# Fitting an antibody to a PepSY domain-containing protein

The site on this PepSY domain-containing protein from Bacillota posed a mixed chemical problem. Aromatic side chains on a helix and greasy ones on nearby strands lay among acidic and basic residues. A binder had to cover the nonpolar surface while leaving charged groups with either water or a suitable partner.

Target sequence: MICPFCNLWDGYWRQYRINTETAIQNALQRVPGQVLRVEMDVEDGLLVYEIHIRTTNGMVYEVTIDANTGEILEVDRQDD

Starting antibody Fv: VH: QITLKESGPTLVKPTQTLTLTCTFSGFSLSTIVGPDSWIRQPPGKALEWLASIFFKRFKYYNPSLKSRLTVTKDTSKNQVVLTMTNMDPVDTATYYCARADRGYLAYWGQGTLVTVSS VL: DIQMTQSPSSLSTSVGDRVTITCRASQDISYYLAWYQQKPGKAPKLLIYDADSLESGVASRFSGSGSGTDFTFTISSLQPEDVATYFCQQRYDGPLTFGQGTKLEIK

Computed backbone of the complex, before any changes:
């Protein structure tokens, strides 16, 4: 039996294929601006990068990127 | 460029608990943010993975040693801490911390030799 | 646990020679294999990831190949600074496991 939090090493370690630089480049192509921070997390059973970008008008966005494929999964505006 | 350094005692007695700290420095926007691991190497022998921690809470231990290991992460101090209970002379080794990139151990500390003897 | 067996355990050759080291996994690990170099008194350094991909900043004389259970690490022309122990490592399944190492010397 495989569950997202029961065997994170086996399920997520193999997913970890995209490096931080590529994740940042993909995020910046979608949301141009200045990267404030980068984190890794698990969302909905996926290993992801969470990248916070400040745009030129001062808005901060969180871009969620699949660590296996480099695909953008979500772009959320942050209140800060 | 990220830099890792292990610190802690270099000599412990059998049955004592070992606590090692890995301190990260050299932050930048390109800092690699992958999981952190502890690995040991007995003199003249193969590397042995001990534990890894994702996001300060998802923890993985070598099953053969799991009852003796605890790993924690304090992001405010940029530190990862390993605790290993009931040390024995066979646990004498160089202990490394490392951070993964693309799932492989791309960044290593210099290592610290821990000797376990009476 | 997945066992990684390296061959040979030690090797002594001349500067300029081609060096080949093999690593065999006890089960199919696809391409989830890395090669590390460890010089005396130093931490391992990642050279090859995903079986055949060269890590940034690593000299092009180093290469890797293979998939499944049989993997090869090659130094095309041995240099004096390549004296070290070389390890393979799998990340297909936990626990992470390493080969026992190949000690490379220059005669």
């Amino acid at each position: 039996m495989i569950c997202p939090f029961c065997n994170l090493w086996d399920g997520y370690w193999r997913q970890y294929r995209i490096n931080t630089e590529t994740a940042i480049q993909n995020a910046l192509q979608r949301v141009p601006g200045q990267v404030l921070r980068v984190e890794m997390d698990v969302e909905d059973g996926l290993l992801v990068y969470e990248i916070h970008i400040r745009t030129t008008n001062g808005m901060v966005y969180e871009v969620t990127i699949d660590a296996n494929t480099g695909e953008i999964l979500e772009v959320d505006r942050q209140d800060d | 460029q990220i830099t890792l350094k292990e610190s802690g005692p270099t000599l412990v007695k059998p049955t004592q608990t070992l606590t090692l700290t890995c301190t990260f420095s050299g932050f930048s926007l390109s800092t690699i943010v992958g999981p952190d691991s502890w690995i040991r190497q007995p003199p003249g022998k193969a590397l042995e993975w001990l534990a890894s921690i994702f996001f300060k809470r998802f923890k993985y231990y070598n099953p053969s040693l799991k009852s003796r290991l605890t790993v924690t992460k304090d992001t405010s101090k940029n530190q990862v801490v390993l605790t290993m209970t009931n040390m024995d002379p066979v646990d004498t080794a160089t202990y490394y911390c490392a951070r993964a990139d693309r799932g492989y151990l791309a960044y290593w500390g210099q290592g610290t030799l821990v000797t376990v003897s009476s | 646990d997945i066992q990684m067996t390296q061959s040979p355990s030690s090797l002594s050759t001349s500067v300029g020679d081609r060096v080949t080291i093999t690593c065999r996994a006890s089960q199919d690990i696809s391409y989830y294999l890395a090669w590390y170099q460890q010089k005396p008194g130093k931490a391992p350094k990642l050279l090859i990831y995903d079986a055949d991909s060269l890590e940034s900043g690593v000299a092009s004389r180093f290469s890797g190949s293979g998939s499944g259970t049989d993997f090869t690490f090659t130094i095309s022309s041995l240099q004096p600074e390549d004296v070290a122990t070389y390890f393979c490592q799998q990340r297909y399944d936990g626990p992470l496991t390493f080969g026992q190492g190949t000690k490379l010397e220059i005669k």

All structures and outcomes here were computed by a predictive model, so real binding may differ. Antibody residues carry HC or LC for the heavy or light chain, and unprefixed residues belong to the target. Numbering is sequential along each chain. Each candidate was built from, and compared with, the template: the best design up to that point.

## Lysine in place of HC Phe58, asparagine in place of LC Tyr32

With these substitutions in CDR-H2 and CDR-L1, predicted binding was improved. HC Phe58 had rested on Phe5 and LC Tyr32 on Arg14, whereas the lysine only grazed Tyr12 and Val42, and the asparagine hardly reached Arg14. LC Arg91 gained packing against Arg14, but HC Arg57 lost its salt bridge to Asp41. The contacts did not readily explain the gain. This candidate became the template.

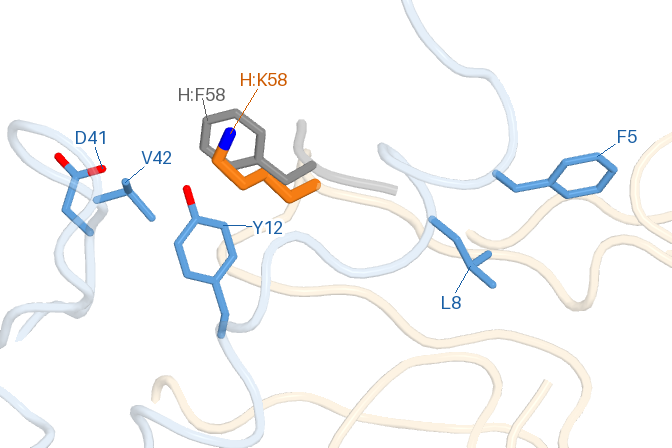
Lysine (orange) in place of HC Phe58 (gray), with target residues including Phe5, Tyr12 and Val42 in blue. In every panel, a dashed line is a polar contact in that particular model; a bond that most other predictions lack is treated as absent in the text.

## Alanine in place of HC Gly103, proline in place of LC Tyr31

This pair, in CDR-H3 and CDR-L1, left predicted binding essentially unchanged. The glycine's backbone hydrogen bond with Tyr16 gave way to alanine packing against Trp13 and Tyr16. Proline surrendered the tyrosine's hydrogen bond and packing with Arg17, while HC Lys58 settled against Tyr12. New packing may have offset the lost polar contacts. The template was kept.

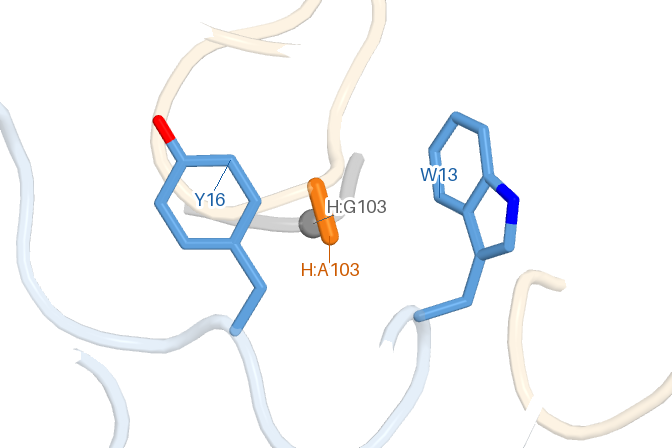
Alanine in place of HC Gly103, beside target Trp13 and Tyr16.

## Tryptophan in place of both HC Val33 and LC Pro95

Predicted affinity fell with these tryptophans in CDR-H1 and CDR-L3, and neither was kept. HC Val33 had fitted against Val38, Met40 and Tyr49, while LC Pro95 had no consistent target contact. The candidate could not be placed reliably on the target. An indole may have been too large for the valine's niche, or losing proline may have altered the LC loop.

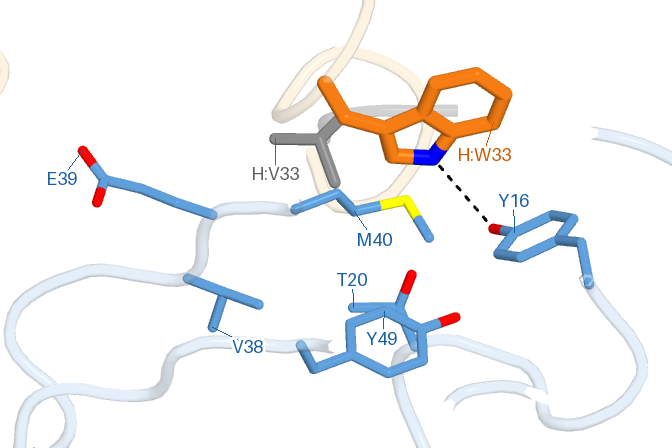
Tryptophan in place of HC Val33, with target Val38, Met40 and Tyr49.

## Phenylalanine in place of HC Lys58, histidine in place of HC Asp101

Restoring the phenylalanine alongside a CDR-H3 histidine made the modelled interaction weaker. The phenyl ring now lay against Trp9 and Asp41, and histidine added a hydrogen bond to Asn19, which the aspartate had simply leaned on. However, the antibody shifted. Despite gains such as the recovered HC Arg57 salt bridge, packing was lost between HC Trp49 and Trp9, HC Phe55 and Met40, and HC Arg102 and Arg17. Those losses may have dominated, and the template stayed.

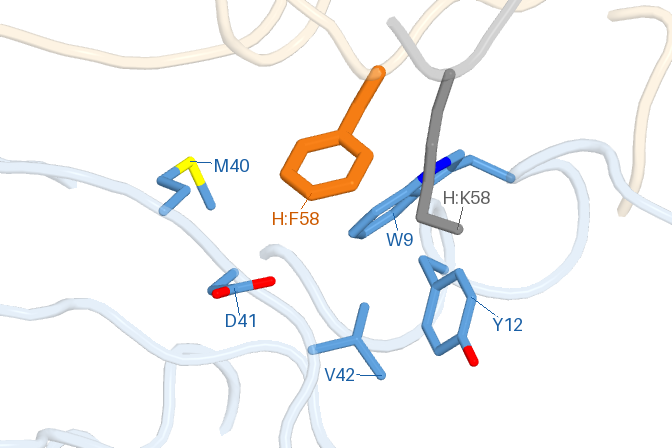
Phenylalanine in place of HC Lys58, with target Trp9, Tyr12 and Asp41.

## Threonine in place of HC Asp101, serine in place of HC Gly103

This doubly substituted CDR-H3 was expected to give a much weaker binder and was set aside. The aspartate had contacted Asn19, and the glycine had bonded to Tyr16 backbone to backbone. No dependable binding geometry emerged afterward. Glycine allows backbone angles that other residues resist, so a change in loop shape was one possible cause.

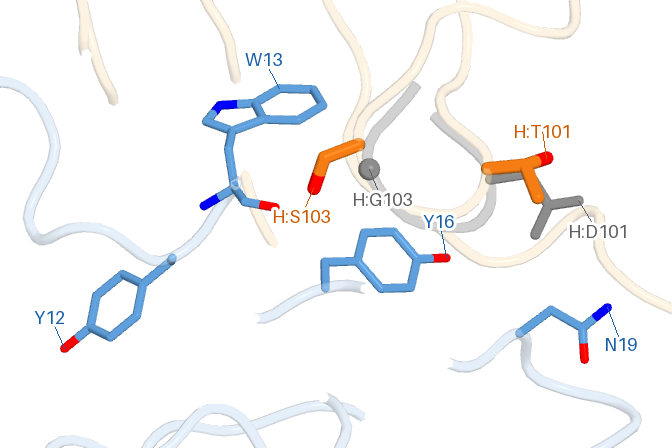
Serine in place of HC Gly103 and threonine in place of HC Asp101, overlaid on the template's pose near target Trp13, Tyr16 and Asn19.

## Serine in place of HC Gly103, asparagine in place of LC Arg91

Predicted binding was reduced when the same serine accompanied an asparagine in CDR-L3. LC Arg91 had hydrogen-bonded to the backbone of Trp13 and Tyr16 and lain against Trp13 and Arg14. The shorter asparagine kept only the Trp13 packing. Serine made its own bonds to the backbone of Trp13 and Tyr16, but these apparently could not make up for the arginine. Neither substitution was carried forward.

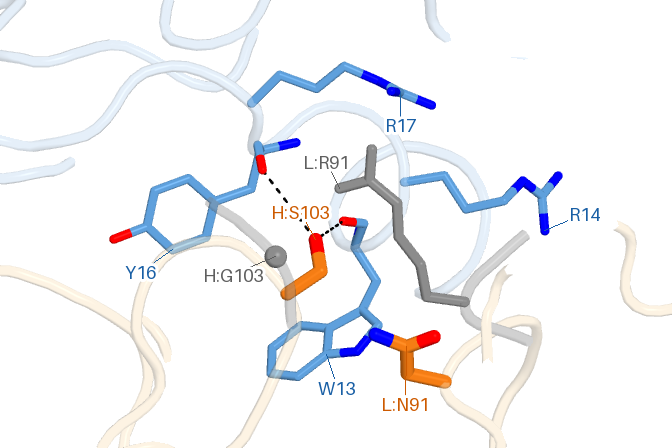
Asparagine in place of LC Arg91 and serine in place of HC Gly103, with target Trp13, Arg14 and Tyr16.

## Glutamate in place of HC Tyr60, tryptophan in place of LC Gly94

Predicted affinity fell sharply with these CDR-H2 and CDR-L3 substitutions, so the template stood. The tyrosine had covered Leu8 and Trp9, and the glycine had just brushed Trp9. The new complex was too uncertain to read. A charge beside nonpolar residues, or a bulky ring where there had been no side chain, could each have been responsible.

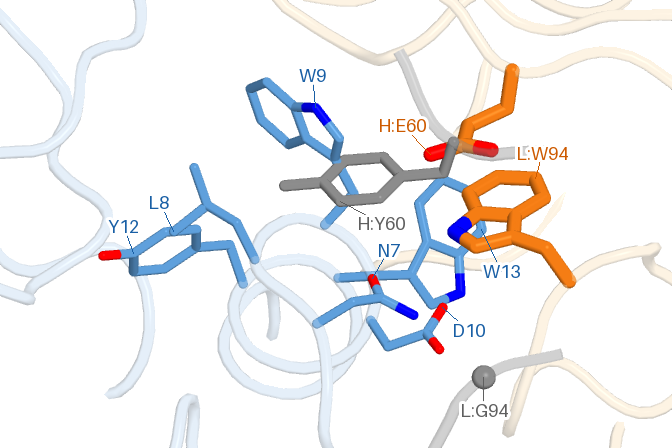
Glutamate in place of HC Tyr60 and tryptophan in place of LC Gly94, around target Leu8, Trp9 and Asp10.

## Tryptophan in place of HC Phe54, valine in place of LC Gly94

The modelled interaction became much weaker with this pair, which was dropped. HC Phe54, in CDR-H2, had nestled against Tyr12 and Trp13, but the candidate had no trustworthy placement. Both candidates that replaced LC Gly94 had now fared badly, suggesting little tolerance for a sizeable side chain there.

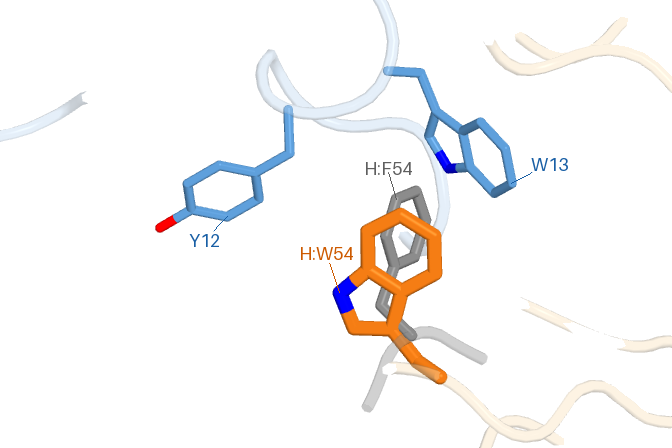
Tryptophan in place of HC Phe54, beside target Tyr12 and Trp13.

## Tryptophan in place of HC Phe54, leucine in place of HC Tyr60

Predicted affinity rose when that tryptophan came with a leucine in the same loop. The broader ring retained Tyr12 and Trp13 and also reached Tyr16 and Leu47, plausibly burying more nonpolar surface. Leucine only skimmed Trp9 and Trp13, while HC Ser30 gained contact with Glu21 and HC Val33 with Thr20. The contrast with the preceding candidate cast suspicion on LC Val94, although leucine might also have made room for the indole. Both substitutions entered the template.

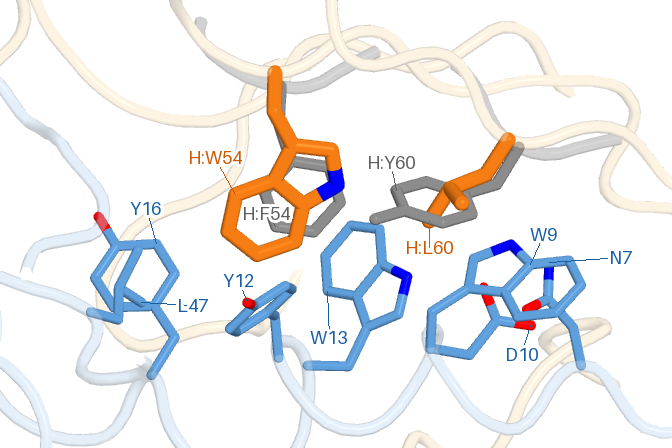
Tryptophan in place of HC Phe54 and leucine in place of HC Tyr60, with target Trp9, Tyr12, Trp13, Tyr16 and Leu47.

## Tyrosine in place of HC Ser52, asparagine in place of LC Asp93

These CDR-H2 and CDR-L3 substitutions reduced predicted binding. Tyrosine packed against and hydrogen-bonded to Trp13, which serine had scarcely reached. Asparagine removed a negative charge near Asp10 and bonded to Arg14. Apart from HC Ser30 losing Glu21, the contacts looked favorable and did not explain the result. The template was retained.

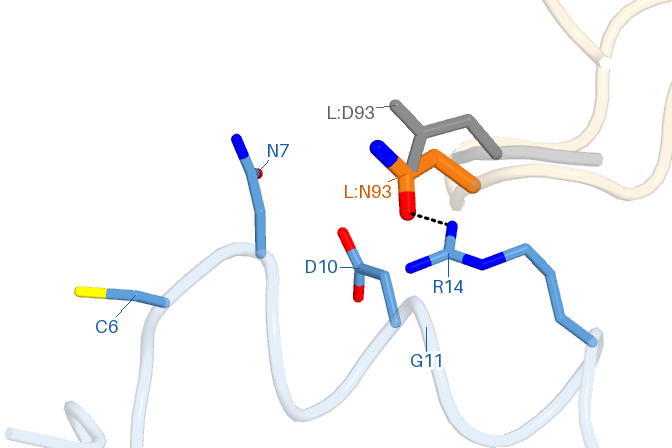
Asparagine in place of LC Asp93, near target Asp10 and Arg14.

## Tyrosine in place of HC Val33, phenylalanine in place of HC Trp54

A far weaker binder was expected from this tyrosine and the return to phenylalanine, and both were discarded. Valine had touched Thr20, Val38, Glu39 and Met40, whereas tyrosine held only Val38. Phenylalanine lost the indole's reach to Tyr16. Poorer fit on both the strand and the aromatic patch probably contributed.

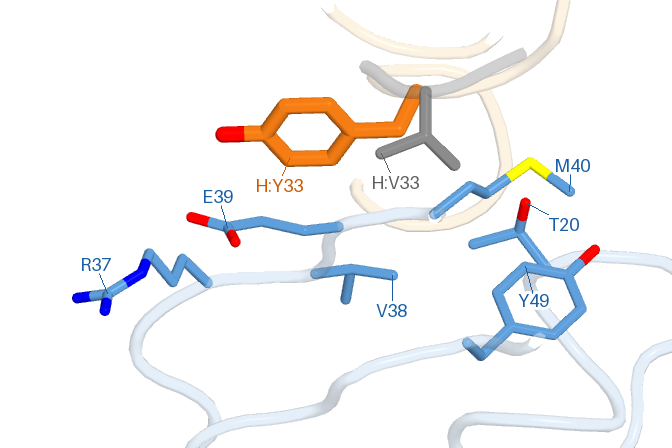
Tyrosine in place of HC Val33, with target Thr20, Val38, Glu39 and Met40.

## Proline in place of HC Ile32, glutamine in place of HC Lys58

The modelled interaction grew stronger with this CDR-H1 and CDR-H2 pair, which formed the new template. Proline exchanged a glancing contact with Val38 for equally light ones with Tyr16 and Thr20. Glutamine lay against Trp9, whereas lysine had lain against Tyr12. HC Trp54 also gained Trp9, and LC Asp93 bonded to the Gly11 backbone, although CDR-H1 lost packing on Thr20, Glu21 and Val38. Better coverage of Trp9 or a stiffer loop may have helped, but the two could not be separated.

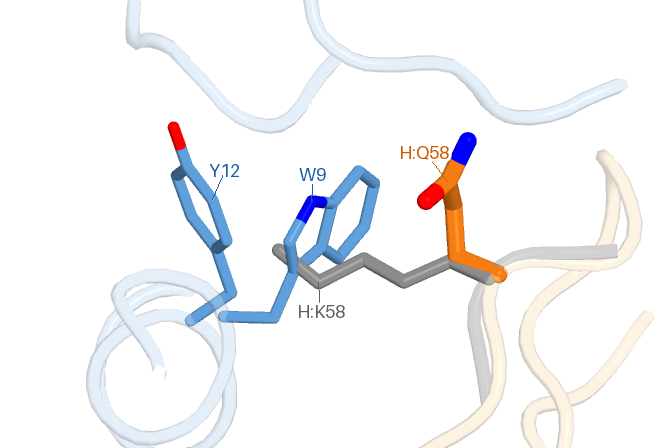
Glutamine in place of HC Lys58, beside target Trp9 and Tyr12.

## Arginine in place of HC Gln58, asparagine in place of LC Arg91

Predicted binding was greatly reduced by this combination, leaving the template as it was. It removed both the glutamine against Trp9 and the arginine that bonded to the target backbone, and no reliable complex resulted. Blaming the loss of LC Arg91 fitted the earlier asparagine result, though the new HC charge could also have mattered.

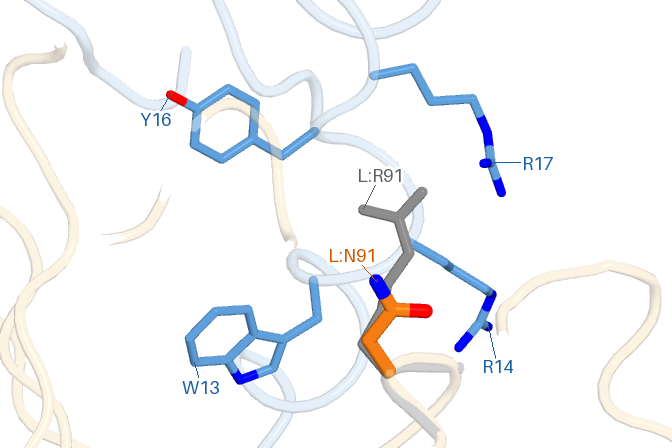
Asparagine in place of LC Arg91, overlaid on the template's pose near target Trp13, Arg14 and Tyr16.

## Asparagine in place of both HC Asp101 and LC Arg91

With these two asparagines, predicted affinity fell steeply, and neither was adopted. The antibody's position again became uncertain. HC Asp101 had made only faint contact with Tyr16, Asn19 and Thr20, so the arginine's hydrogen bonds seemed the likelier loss, unless the aspartate helped to shape CDR-H3.

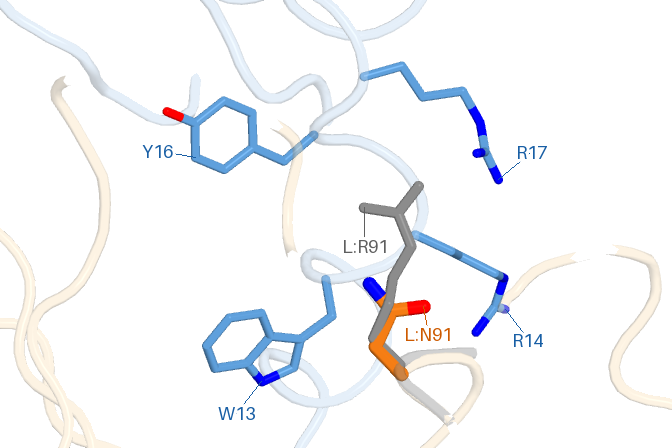
Asparagine in place of LC Arg91, superimposed on the template's pose with target Trp13, Tyr16 and Arg17.

## Leucine in place of LC Pro95, aspartate in place of LC Leu96

Changing these CDR-L3 neighbors made the modelled interaction far weaker, and the template was kept. Proline had grazed Asp10 and leucine had pressed against Trp13. Their replacements could not be located with confidence. Burying a carboxylate against an indole would probably be costly, and removing proline may have loosened the loop.

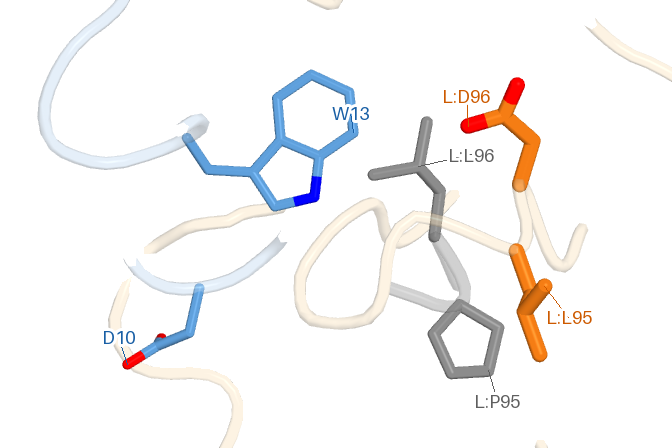
Aspartate in place of LC Leu96 and leucine in place of LC Pro95, with target Asp10 and Trp13.

## Histidine in place of HC Val33, serine in place of LC Arg91

This candidate was expected to be a much weaker binder and was not retained. Histidine only brushed Met40, where valine had packed, and serine made none of the arginine's bonds to the target backbone. HC Lys56 switched its salt bridge from Asp41 to Glu39, HC Leu29 lost Val35, and HC Phe55 lost Leu47. New contacts from HC Pro32 to Thr20 and Val38 apparently did not compensate.

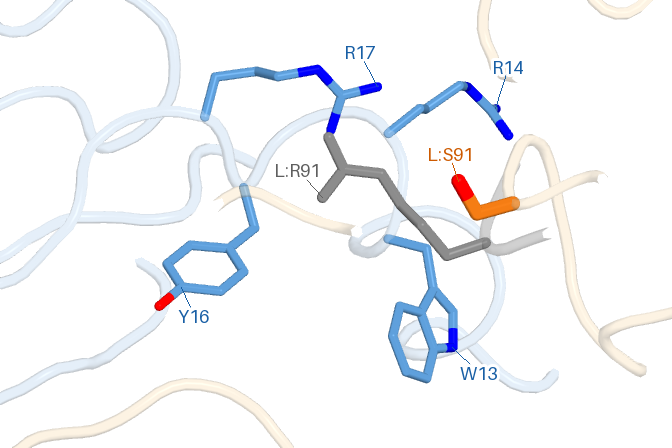
Serine in place of LC Arg91, with target Trp13, Arg14, Tyr16 and Arg17.

## The resulting design

The best design carried proline in place of HC Ile32, tryptophan in place of HC Phe54, glutamine in place of HC Phe58, leucine in place of HC Tyr60 and asparagine in place of LC Tyr32. Its predicted binding was greatly improved over the start, and its interface was modelled with confidence.

Final sequence: VH: QITLKESGPTLVKPTQTLTLTCTFSGFSLSTPVGPDSWIRQPPGKALEWLASIWFKRQKLYNPSLKSRLTVTKDTSKNQVVLTMTNMDPVDTATYYCARADRGYLAYWGQGTLVTVSS VL: DIQMTQSPSSLSTSVGDRVTITCRASQDISYNLAWYQQKPGKAPKLLIYDADSLESGVASRFSGSGSGTDFTFTISSLQPEDVATYFCQQRYDGPLTFGQGTKLEIK

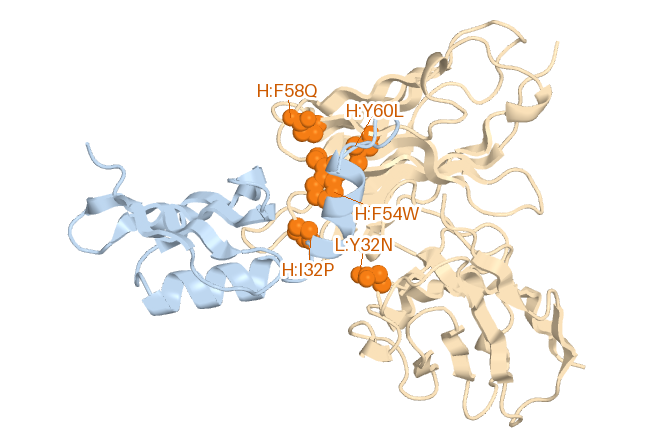
The whole final complex, with the target pale blue, the antibody pale orange and side chains that differ from the start as orange spheres.

## What this target wanted from a binder

The predictions favored broad coverage of the target's aromatic helix. Tryptophan at HC 54 spanned Trp9, Tyr12, Trp13 and the strand residue Leu47. Uncharged HC Gln58 and HC Leu60 flanked Trp9, while nonpolar HC Pro35 and LC Leu96 met Trp13. On the strands, HC Leu29 covered Val35, and compact HC Val33 joined HC Phe55 on Met40.

Among polar contacts, they favored a long hydrogen-bond donor at LC 91, where arginine reached the backbone of Trp13 and Tyr16 despite the like charge of nearby Arg17. Glycines at HC 103 and LC 94 bonded to the backbone of Tyr16 and Asp10, respectively. Salt bridges paired HC Lys56 with Asp41, LC Asp50 with Arg17, and LC Asp93 with Arg14.

Because substitutions came in pairs, individual effects remained inferences. With that caution, the predictions argued against aromatic rings at HC 33, short side chains at LC 91, bulk at LC 94, acids at HC 60 or LC 96, and replacing HC Asp101 or LC Pro95. Extra local contacts did not ensure better predicted binding, and every gain kept LC Arg91, HC Val33 and both interface glycines in place.